The target is a sulfhydryl oxidase from Dinophyceae.

Target sequence: MASLAETNETKDICGAQWLLLWSTAAYAPENPSKDDKVALDIFFNKFQDLCRHGPYAQGYSNALRDHGPAPTSSRRELMLWLCMAENRCRTTAGLATIRCRYSDLMSRWRYADGYL

Starting antibody Fv, with heavy (HC) and light (LC) chains each numbered sequentially: VH: QVQLQQSDAELVKPGASVKISCKASGYSFDDDFMHWAKQKPEQGLEWIGYIYAEEGEIKYNEKFKGKATLTADKSSSTAYMQLNSLTSEDSAVYFCKRLDQSHWGQGTTLTVSS VL: DIQMTQSPASLSVSVGETVTITCRASENILDRLAWYQQKQGKSPQLLVYAGSKLADGVPSRFSGSGSGTQYSLKINSLQSEDFGSYYCQHNMFFIATFGGGTRLEIK

Folding the sequences together gives this model.
């Protein structure tokens, strides 16, 4: 099932945003250090949602409002949170949700064969 | 519309067990966390635990291990909480709550009385 | 686990006054804190999320502030509909810990 990040269009701000979010989450440490937690918190919870147009507009911002801050205690928690954030956007856009299983998400986003 | 509909109030005797339900609609039940909380009269809220149906994951507040058992039925989009070996200290309103910070069930009042 | 200490336990105040309720975490919770209002017989309603962000539809007389281990909810020009209980919650995706609550009574 295609993610919002998989458009790979340079003019597609929303796709570029979600690719960055997914790549950053998937390559976060499995058990972040104290300093890593601070850095991840700044990135995910201060992230400027630049997706302003189309069916996905402001989807990340709305997920932060509705689901609360992204967790930084583990990569697993962060990845599951991000999956739910994408599904919020997909539901708003009338798209089918994706299944939020950690092993599937890791296979998709941490290795090159799941990239684009 | 997101809705969390809890089962009706229960009046039970000490030592019994009760199973409270929380039926979800308007969203993908399997892909969200269902939390439970206890509120005694004129006291604060206590987190009991959560269930994540997609991965079958359950986590309890240590205080409630052995007291509460969380389950879910994916086919009916319903979460359950069973409370065992009831005492008067278990008399409370119990809430289910979606991970979404704004969606709570209406509460289920449990009264444990002889 | 993270402990949340909320104060005061109760307040008796008049309409028009300004109140401040505080919540202290046992460790830095990085703004992962929500404030809820609960009216008698009702489920809690979200007021503030992420420490300081006002939920949709909440009057601007409510504000959240703080960081790290100390957070506050301020209510300016208290209205009669504001009485009830207020709770802070450490809002981790997988763990929820509530403060002890503050009962706000109108004199």
């Amino acid at each position: 099932m295609a993610s919002l990040a998989e458009t790979n269009e340079t003019k597609d701000i929303c796709g570029a945003q979600w690719l960055l979010l997914w790549s950053t989450a998937a390559y976060a440490p499995e058990n972040p250090s104290k300093d890593d937690k601070v850095a991840l918190d700044i990135f995910f919870n201060k992230f400027q949602d630049l997706c302003r147009h189309g069916p996905y507009a402001q989807g990340y911002s709305n997920a932060l409002r509705d689901h609360g801050p992204a967790p930084t205690s583990s990569r697993r928690e962060l990845m599951l949170w991000l999956c739910m954030a994408e599904n919020r956007c997909r539901t708003t856009a009338g798209l089918a949700t994706i299944r939020c299983r950690y092993s599937d998400l890791m296979s998709r986003w941490r290795y090159a064969d799941g990239y684009l | 519309q997101v809705q969390l509909q809890q089962s009706d109030a229960e009046l039970v005797k000490p030592g019994a067990s009760v199973k409270i339900s929380c039926k979800a609609s308007g969203y993908s039940f399997d892909d969200d966390f269902m939390h439970w909380a206890k509120q005694k009269p004129e006291q604060g809220l206590e987190w009991i635990g959560y269930i994540y149906a997609e991965e079958g994951e359950i986590k309890y507040n240590e205080k409630f291990k052995g007291k509460a058992t969380l389950t879910a039925d994916k086919s009916s989009s319903t979460a359950y909480m069973q409370l065992n070996s009831l005492t008067s200290e278990d008399s409370a309103v119990y809430f289910c709550k979606r991970l979404d910070q704004s969606h709570w069930g209406q509460g289920t009042t449990l009264t444990v009385s002889s | 686990d993270i402990q949340m200490t909320q104060s005061p336990a109760s307040l008796s105040v008049s309409v028009g006054e300004t109140v401040t309720i505080t919540c202290r975490a046992s460790e830095n919770i990085l703004d992962r804190l929500a404030w809820y209002q609960q009216k008698q017989g009702k489920s809690p309603q979200l007021l503030v999320y992420a420490g300081s962000k006002l939920a949709d539809g909440v009057p601007s007389r409510f504000s959240g502030s703080g960081s790290g281990t100390q957070y506050s909810l301020k209510i300016n020009s208290l209205q009669s509909e504001d009485f009830g209980s207020y709770y802070c919650q450490h809002n981790m995706f997988f763990i929820a810990t509530f403060g002890g609550g503050t009962r706000l009574e109108i004199k």

All structures and outcomes here are model predictions, so experiments might show something different.

## Design 1: HC 52 and LC 30

HC Y52, in CDR-H2, rests against target L80 and M84 and hydrogen-bonds to the C100 backbone; LC L30, in CDR-L1, touches target D41. Would HC Y52→F/LC L30→F lose grip compared with the baseline, our starting sequence?

Yes, its predicted grip loosens sharply, and no reliable pose emerges. Losing the tyrosine hydroxyl may matter, but either substitution could be responsible.

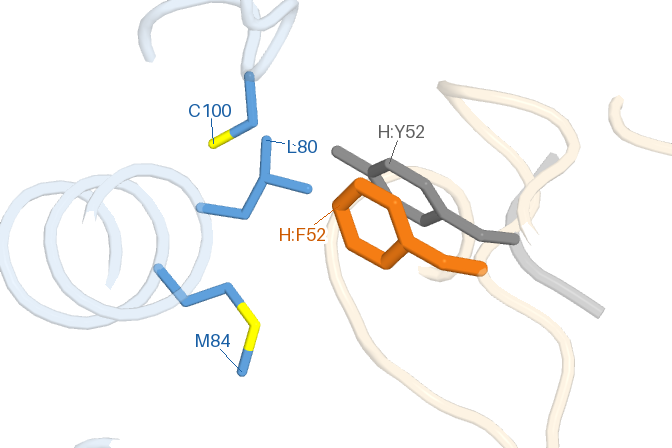
HC Y52→F near target L80, M84 and C100, with the old side chain gray, the new one orange and the target blue. Only one of the repeated predictions is pictured each time, with dashes for its possible hydrogen bonds; the discussion ignores those that don't recur across predictions.

## Design 2: LC 49

Framework residue LC Y49 lies against target R65. Might LC Y49→K be expected to bind more poorly?

Yes, much poorer binding is expected, with no dependable pose. Lysine removes a ring and puts a positive charge beside arginine, both plausibly costly.

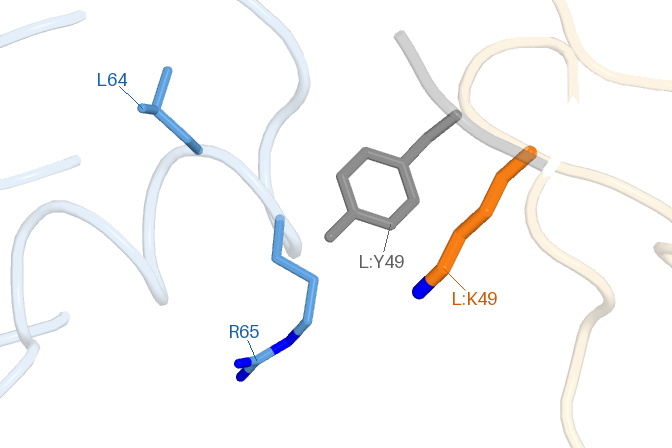
LC Y49→K near target L64 and R65.

## Design 3: HC 31 and LC 32

HC D31, in CDR-H1, only brushes the target around I98. LC R32, in CDR-L1, forms a salt bridge with target D41, touches P69 and hydrogen-bonds to T72 and the A70 backbone. Would you expect HC D31→N/LC R32→Y to loosen the hold?

No, the predicted hold tightens, and both substitutions enter the baseline. HC N31 hydrogen-bonds to the target's I98 backbone. LC Y32 keeps only P69, while LC L30 leaves target D41 and LC D31 loses its salt bridge to K46. The new hydrogen bond may help, but neither substitution can be credited alone.

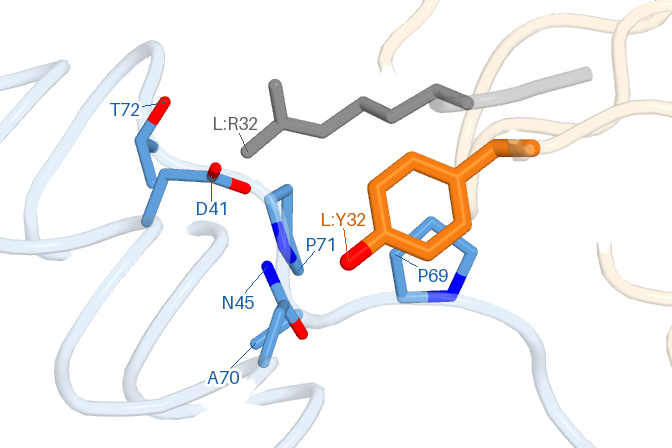
LC R32→Y near target D41, P69, A70 and T72.

## Design 4: HC 31

HC N31 now hydrogen-bonds to the target's I98 backbone. Is binding preserved, improved or reduced following HC N31→S?

Predicted binding is preserved, and the baseline stands. Serine sits against target C100, while HC Q101 gains hydrogen bonds to the R65 and D66 backbone. The I98 bond appears replaceable.

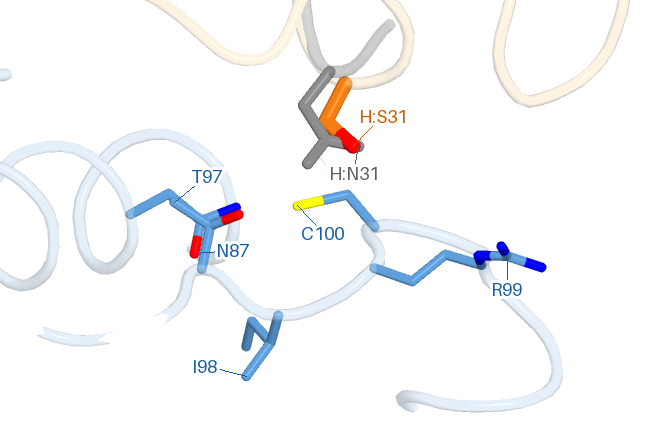
HC N31→S near target I98 and C100.

## Design 5: HC 100

HC D100, in CDR-H3, sits near target D66, a like charge. How does HC D100→R affect recognition?

Predicted recognition suffers badly, and the model cannot place the binder reliably. Opposite charges should attract, but arginine may be too long for this spot.

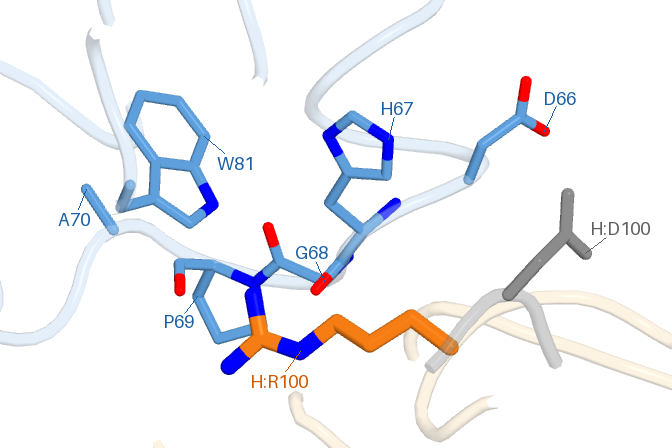
HC D100→R laid onto the earlier design's pose, near target D66, H67 and W81.

## Design 6: HC 100

With HC D100 still beside target D66, would HC D100→P beat the baseline?

Probably not; it is predicted to fall short. Proline meets target H67 and M84, but HC L99 loses M84 and LC F93 loses P71. Its rigid backbone may reshape the loop at a cost that outweighs removing the repulsion.

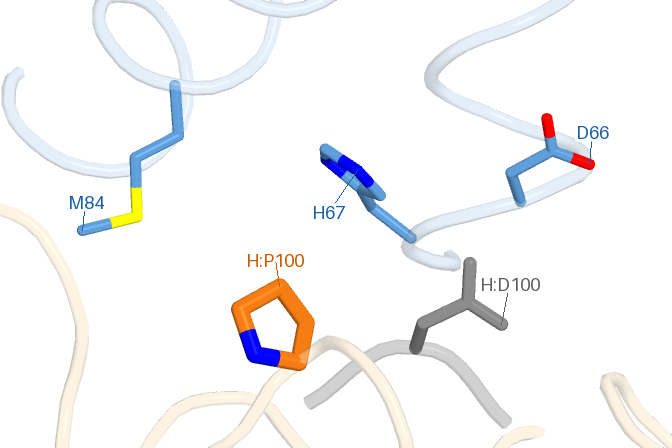
HC D100→P near target D66, H67 and M84.

## Design 7: HC 28

HC S28, in CDR-H1, makes no lasting target contact. If HC S28→N were made, would it lose grip?

No, the modelled grip stays about the same, as does the baseline. Asparagine merely grazes target T97, suggesting a peripheral position.

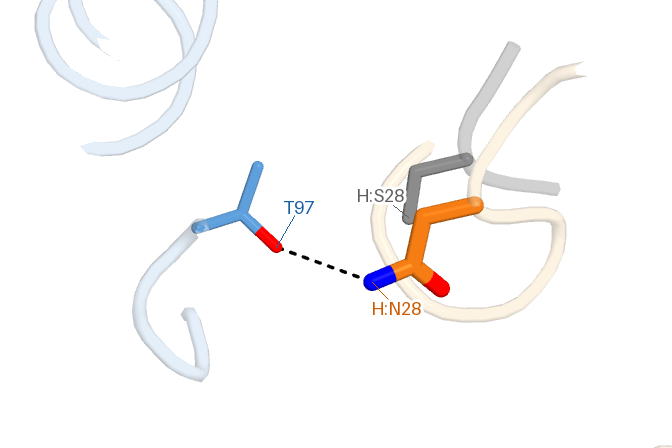
HC S28→N near target T97.

## Design 8: HC 28 and HC 32

In the same loop as the unengaged HC S28, HC D32 skims target M84. Might HC S28→T/HC D32→S bind more poorly?

No; predicted binding is similar, and neither substitution is kept. Threonine brushes target T97 and serine brushes M84, probably too lightly to matter, with mixed contact changes elsewhere.

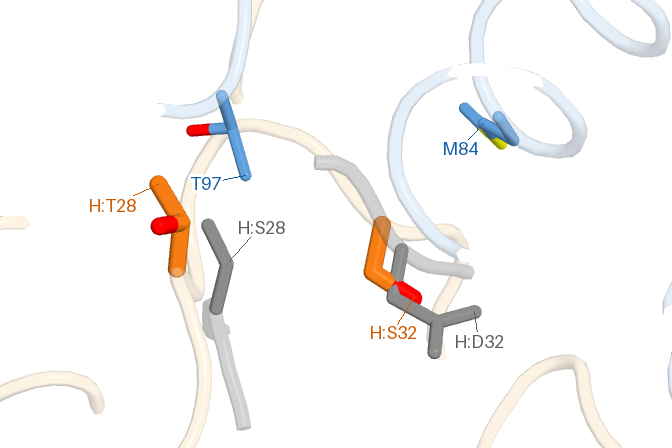
HC S28→T/HC D32→S near target T97 and M84.

## Design 9: LC 49

LC Y49 still leans on target R65. Would you expect LC Y49→D to loosen the hold?

Yes, the computed hold loosens. Aspartate scarcely reaches R65, and new HC D100 contacts with target H67 and R88 do not compensate. An opposite charge seems a poor replacement for the ring's broad surface.

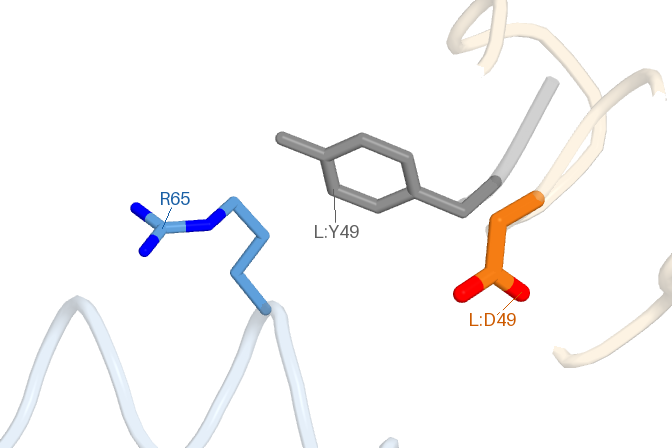
LC Y49→D near target R65.

## Design 10: HC 32

HC D32 has only a glancing contact with target M84. Is binding preserved, improved or reduced following HC D32→E?

Predicted binding improves, and this becomes the baseline. Glutamate only grazes target H67 and M84, but HC S28 gains contact with T97, HC N31 with R99 and HC Y52 with M84. The longer side chain may help indirectly by settling CDR-H1.

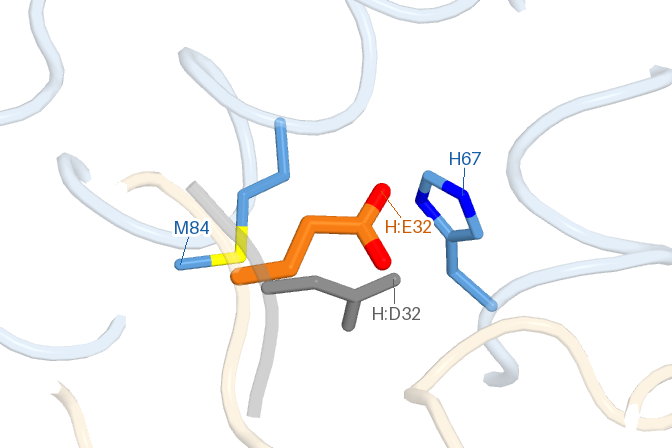
HC D32→E near target H67 and M84.

## Design 11: LC 94

LC F94, in CDR-L3, rests against target E77. What does LC F94→Y do to recognition?

Modelled recognition looks essentially the same, so phenylalanine stays. Tyrosine keeps E77 and hydrogen-bonds to target S73, a bond that may only replace one with water.

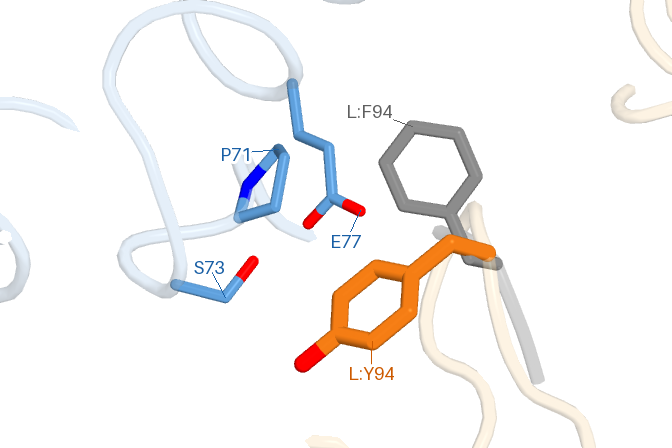
LC F94→Y near target S73 and E77.

## Design 12: HC 55 and LC 49

HC E55, in CDR-H2, forms a salt bridge with target R76, touches R101 and hydrogen-bonds to the Y102 backbone; LC Y49 contacts target R65. Would HC E55→L/LC Y49→Q beat the baseline?

Probably not; it is predicted to fall far short, without a trustworthy pose. An acid and a ring, each facing an arginine, disappear together, so their costs cannot be separated.

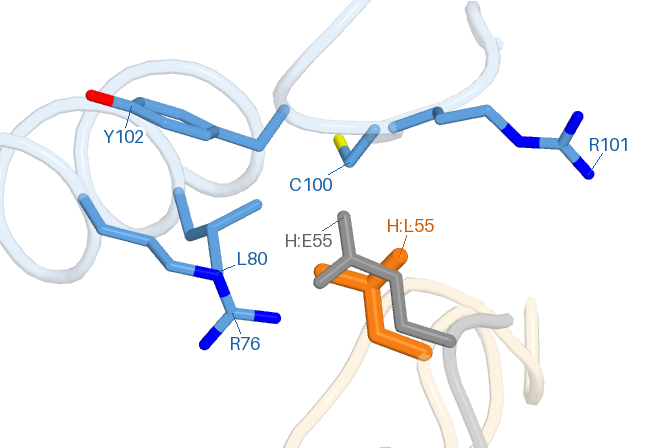
HC E55→L near target R76, R101 and Y102.

## Design 13: HC 52

HC Y52 contacts target L80 and M84 and hydrogen-bonds to the C100 backbone. Would HC Y52→I lose grip?

Yes, the predicted grip loosens greatly. Isoleucine retains only M84, and LC D56 loses a salt bridge to target R65, though HC K59 gains one to E77. This site probably needs tyrosine's reach and hydroxyl, consistent with design 1.

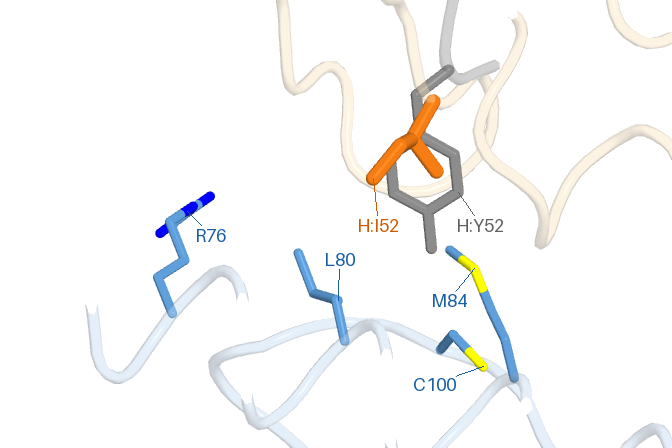
HC Y52→I near target L80, M84 and C100.

## Design 14: LC 49

LC Y49 presents its ring to target R65. Might LC Y49→H bind more poorly?

No; binding is expected to be similar, and tyrosine stays. Histidine keeps the R65 contact. Set beside lysine and aspartate, this suggests that a flat aromatic ring is what counts.

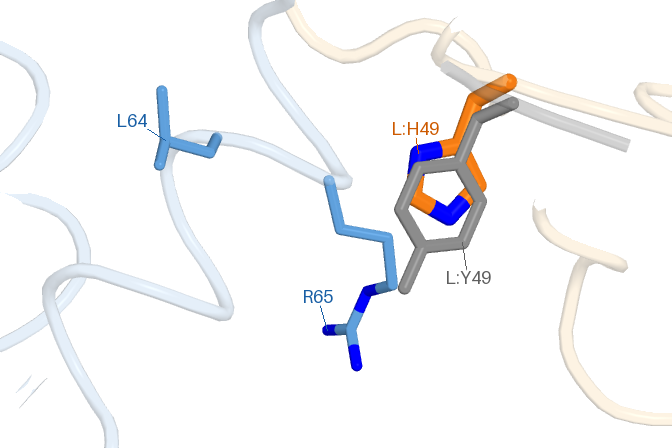
LC Y49→H near target L64 and R65.

## Design 15: HC 55

HC E55 pairs with target R76 while reaching R101 and the Y102 backbone. Would you expect HC E55→D to loosen the hold?

No, the predicted hold tightens greatly, giving a new baseline. Aspartate keeps only the R76 salt bridge. HC Y50 now hydrogen-bonds to target E77 and HC F33 meets L80, while contacts with T97, M84 and R99 slip elsewhere. The shorter acid may let CDR-H2 sit better against the target helix.

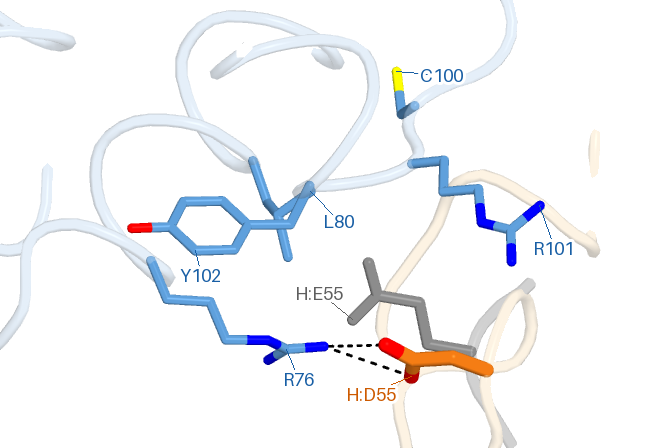
HC E55→D near target R76, R101 and Y102.

## What the predictions favor

Design 15 is the best overall, carrying HC D31→N/HC D32→E/HC E55→D/LC R32→Y. It is predicted to bind far better than the start, with a confidently modelled interface.

Final sequence: VH: QVQLQQSDAELVKPGASVKISCKASGYSFDNEFMHWAKQKPEQGLEWIGYIYAEDGEIKYNEKFKGKATLTADKSSSTAYMQLNSLTSEDSAVYFCKRLDQSHWGQGTTLTVSS VL: DIQMTQSPASLSVSVGETVTITCRASENILDYLAWYQQKQGKSPQLLVYAGSKLADGVPSRFSGSGSGTQYSLKINSLQSEDFGSYYCQHNMFFIATFGGGTRLEIK

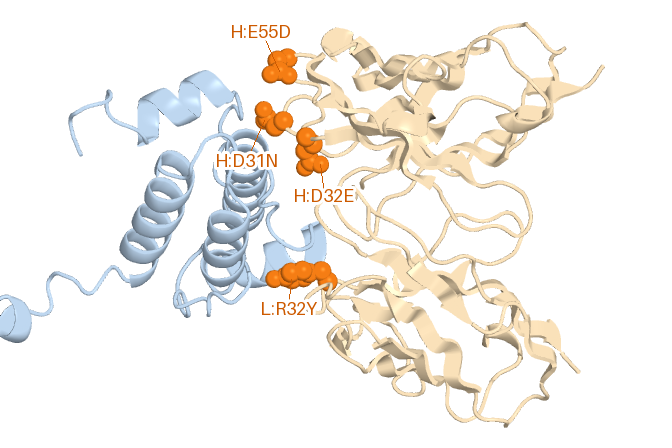
The final complex, target pale blue and binder pale orange, with side chains that differ from the start as orange spheres.

The predictions favor aromatic and hydrophobic side chains over the target's L80, W81 and M84 patch, supplied by HC F33, HC Y52, HC L99 and LC F93. Acids meet the neighboring arginines: HC E54 pairs with target R99 and R101, and HC D55 and HC E57 with R76. Length matters, with aspartate preferred at HC 55 and glutamate at HC 32.

Tyrosine at HC 52 and asparagine at HC 31 hydrogen-bond to the target backbone around C100, although serine also serves at HC 31. Target R65 favors a ring at LC 49, and LC Y32 covers D41, N45 and P69. HC 28 tolerates small polar residues, and LC 94 takes phenylalanine or tyrosine.

The predictions discourage isoleucine at HC 52, lysine or aspartate at LC 49, and arginine or proline at HC 100, even where the charges alone look inviting.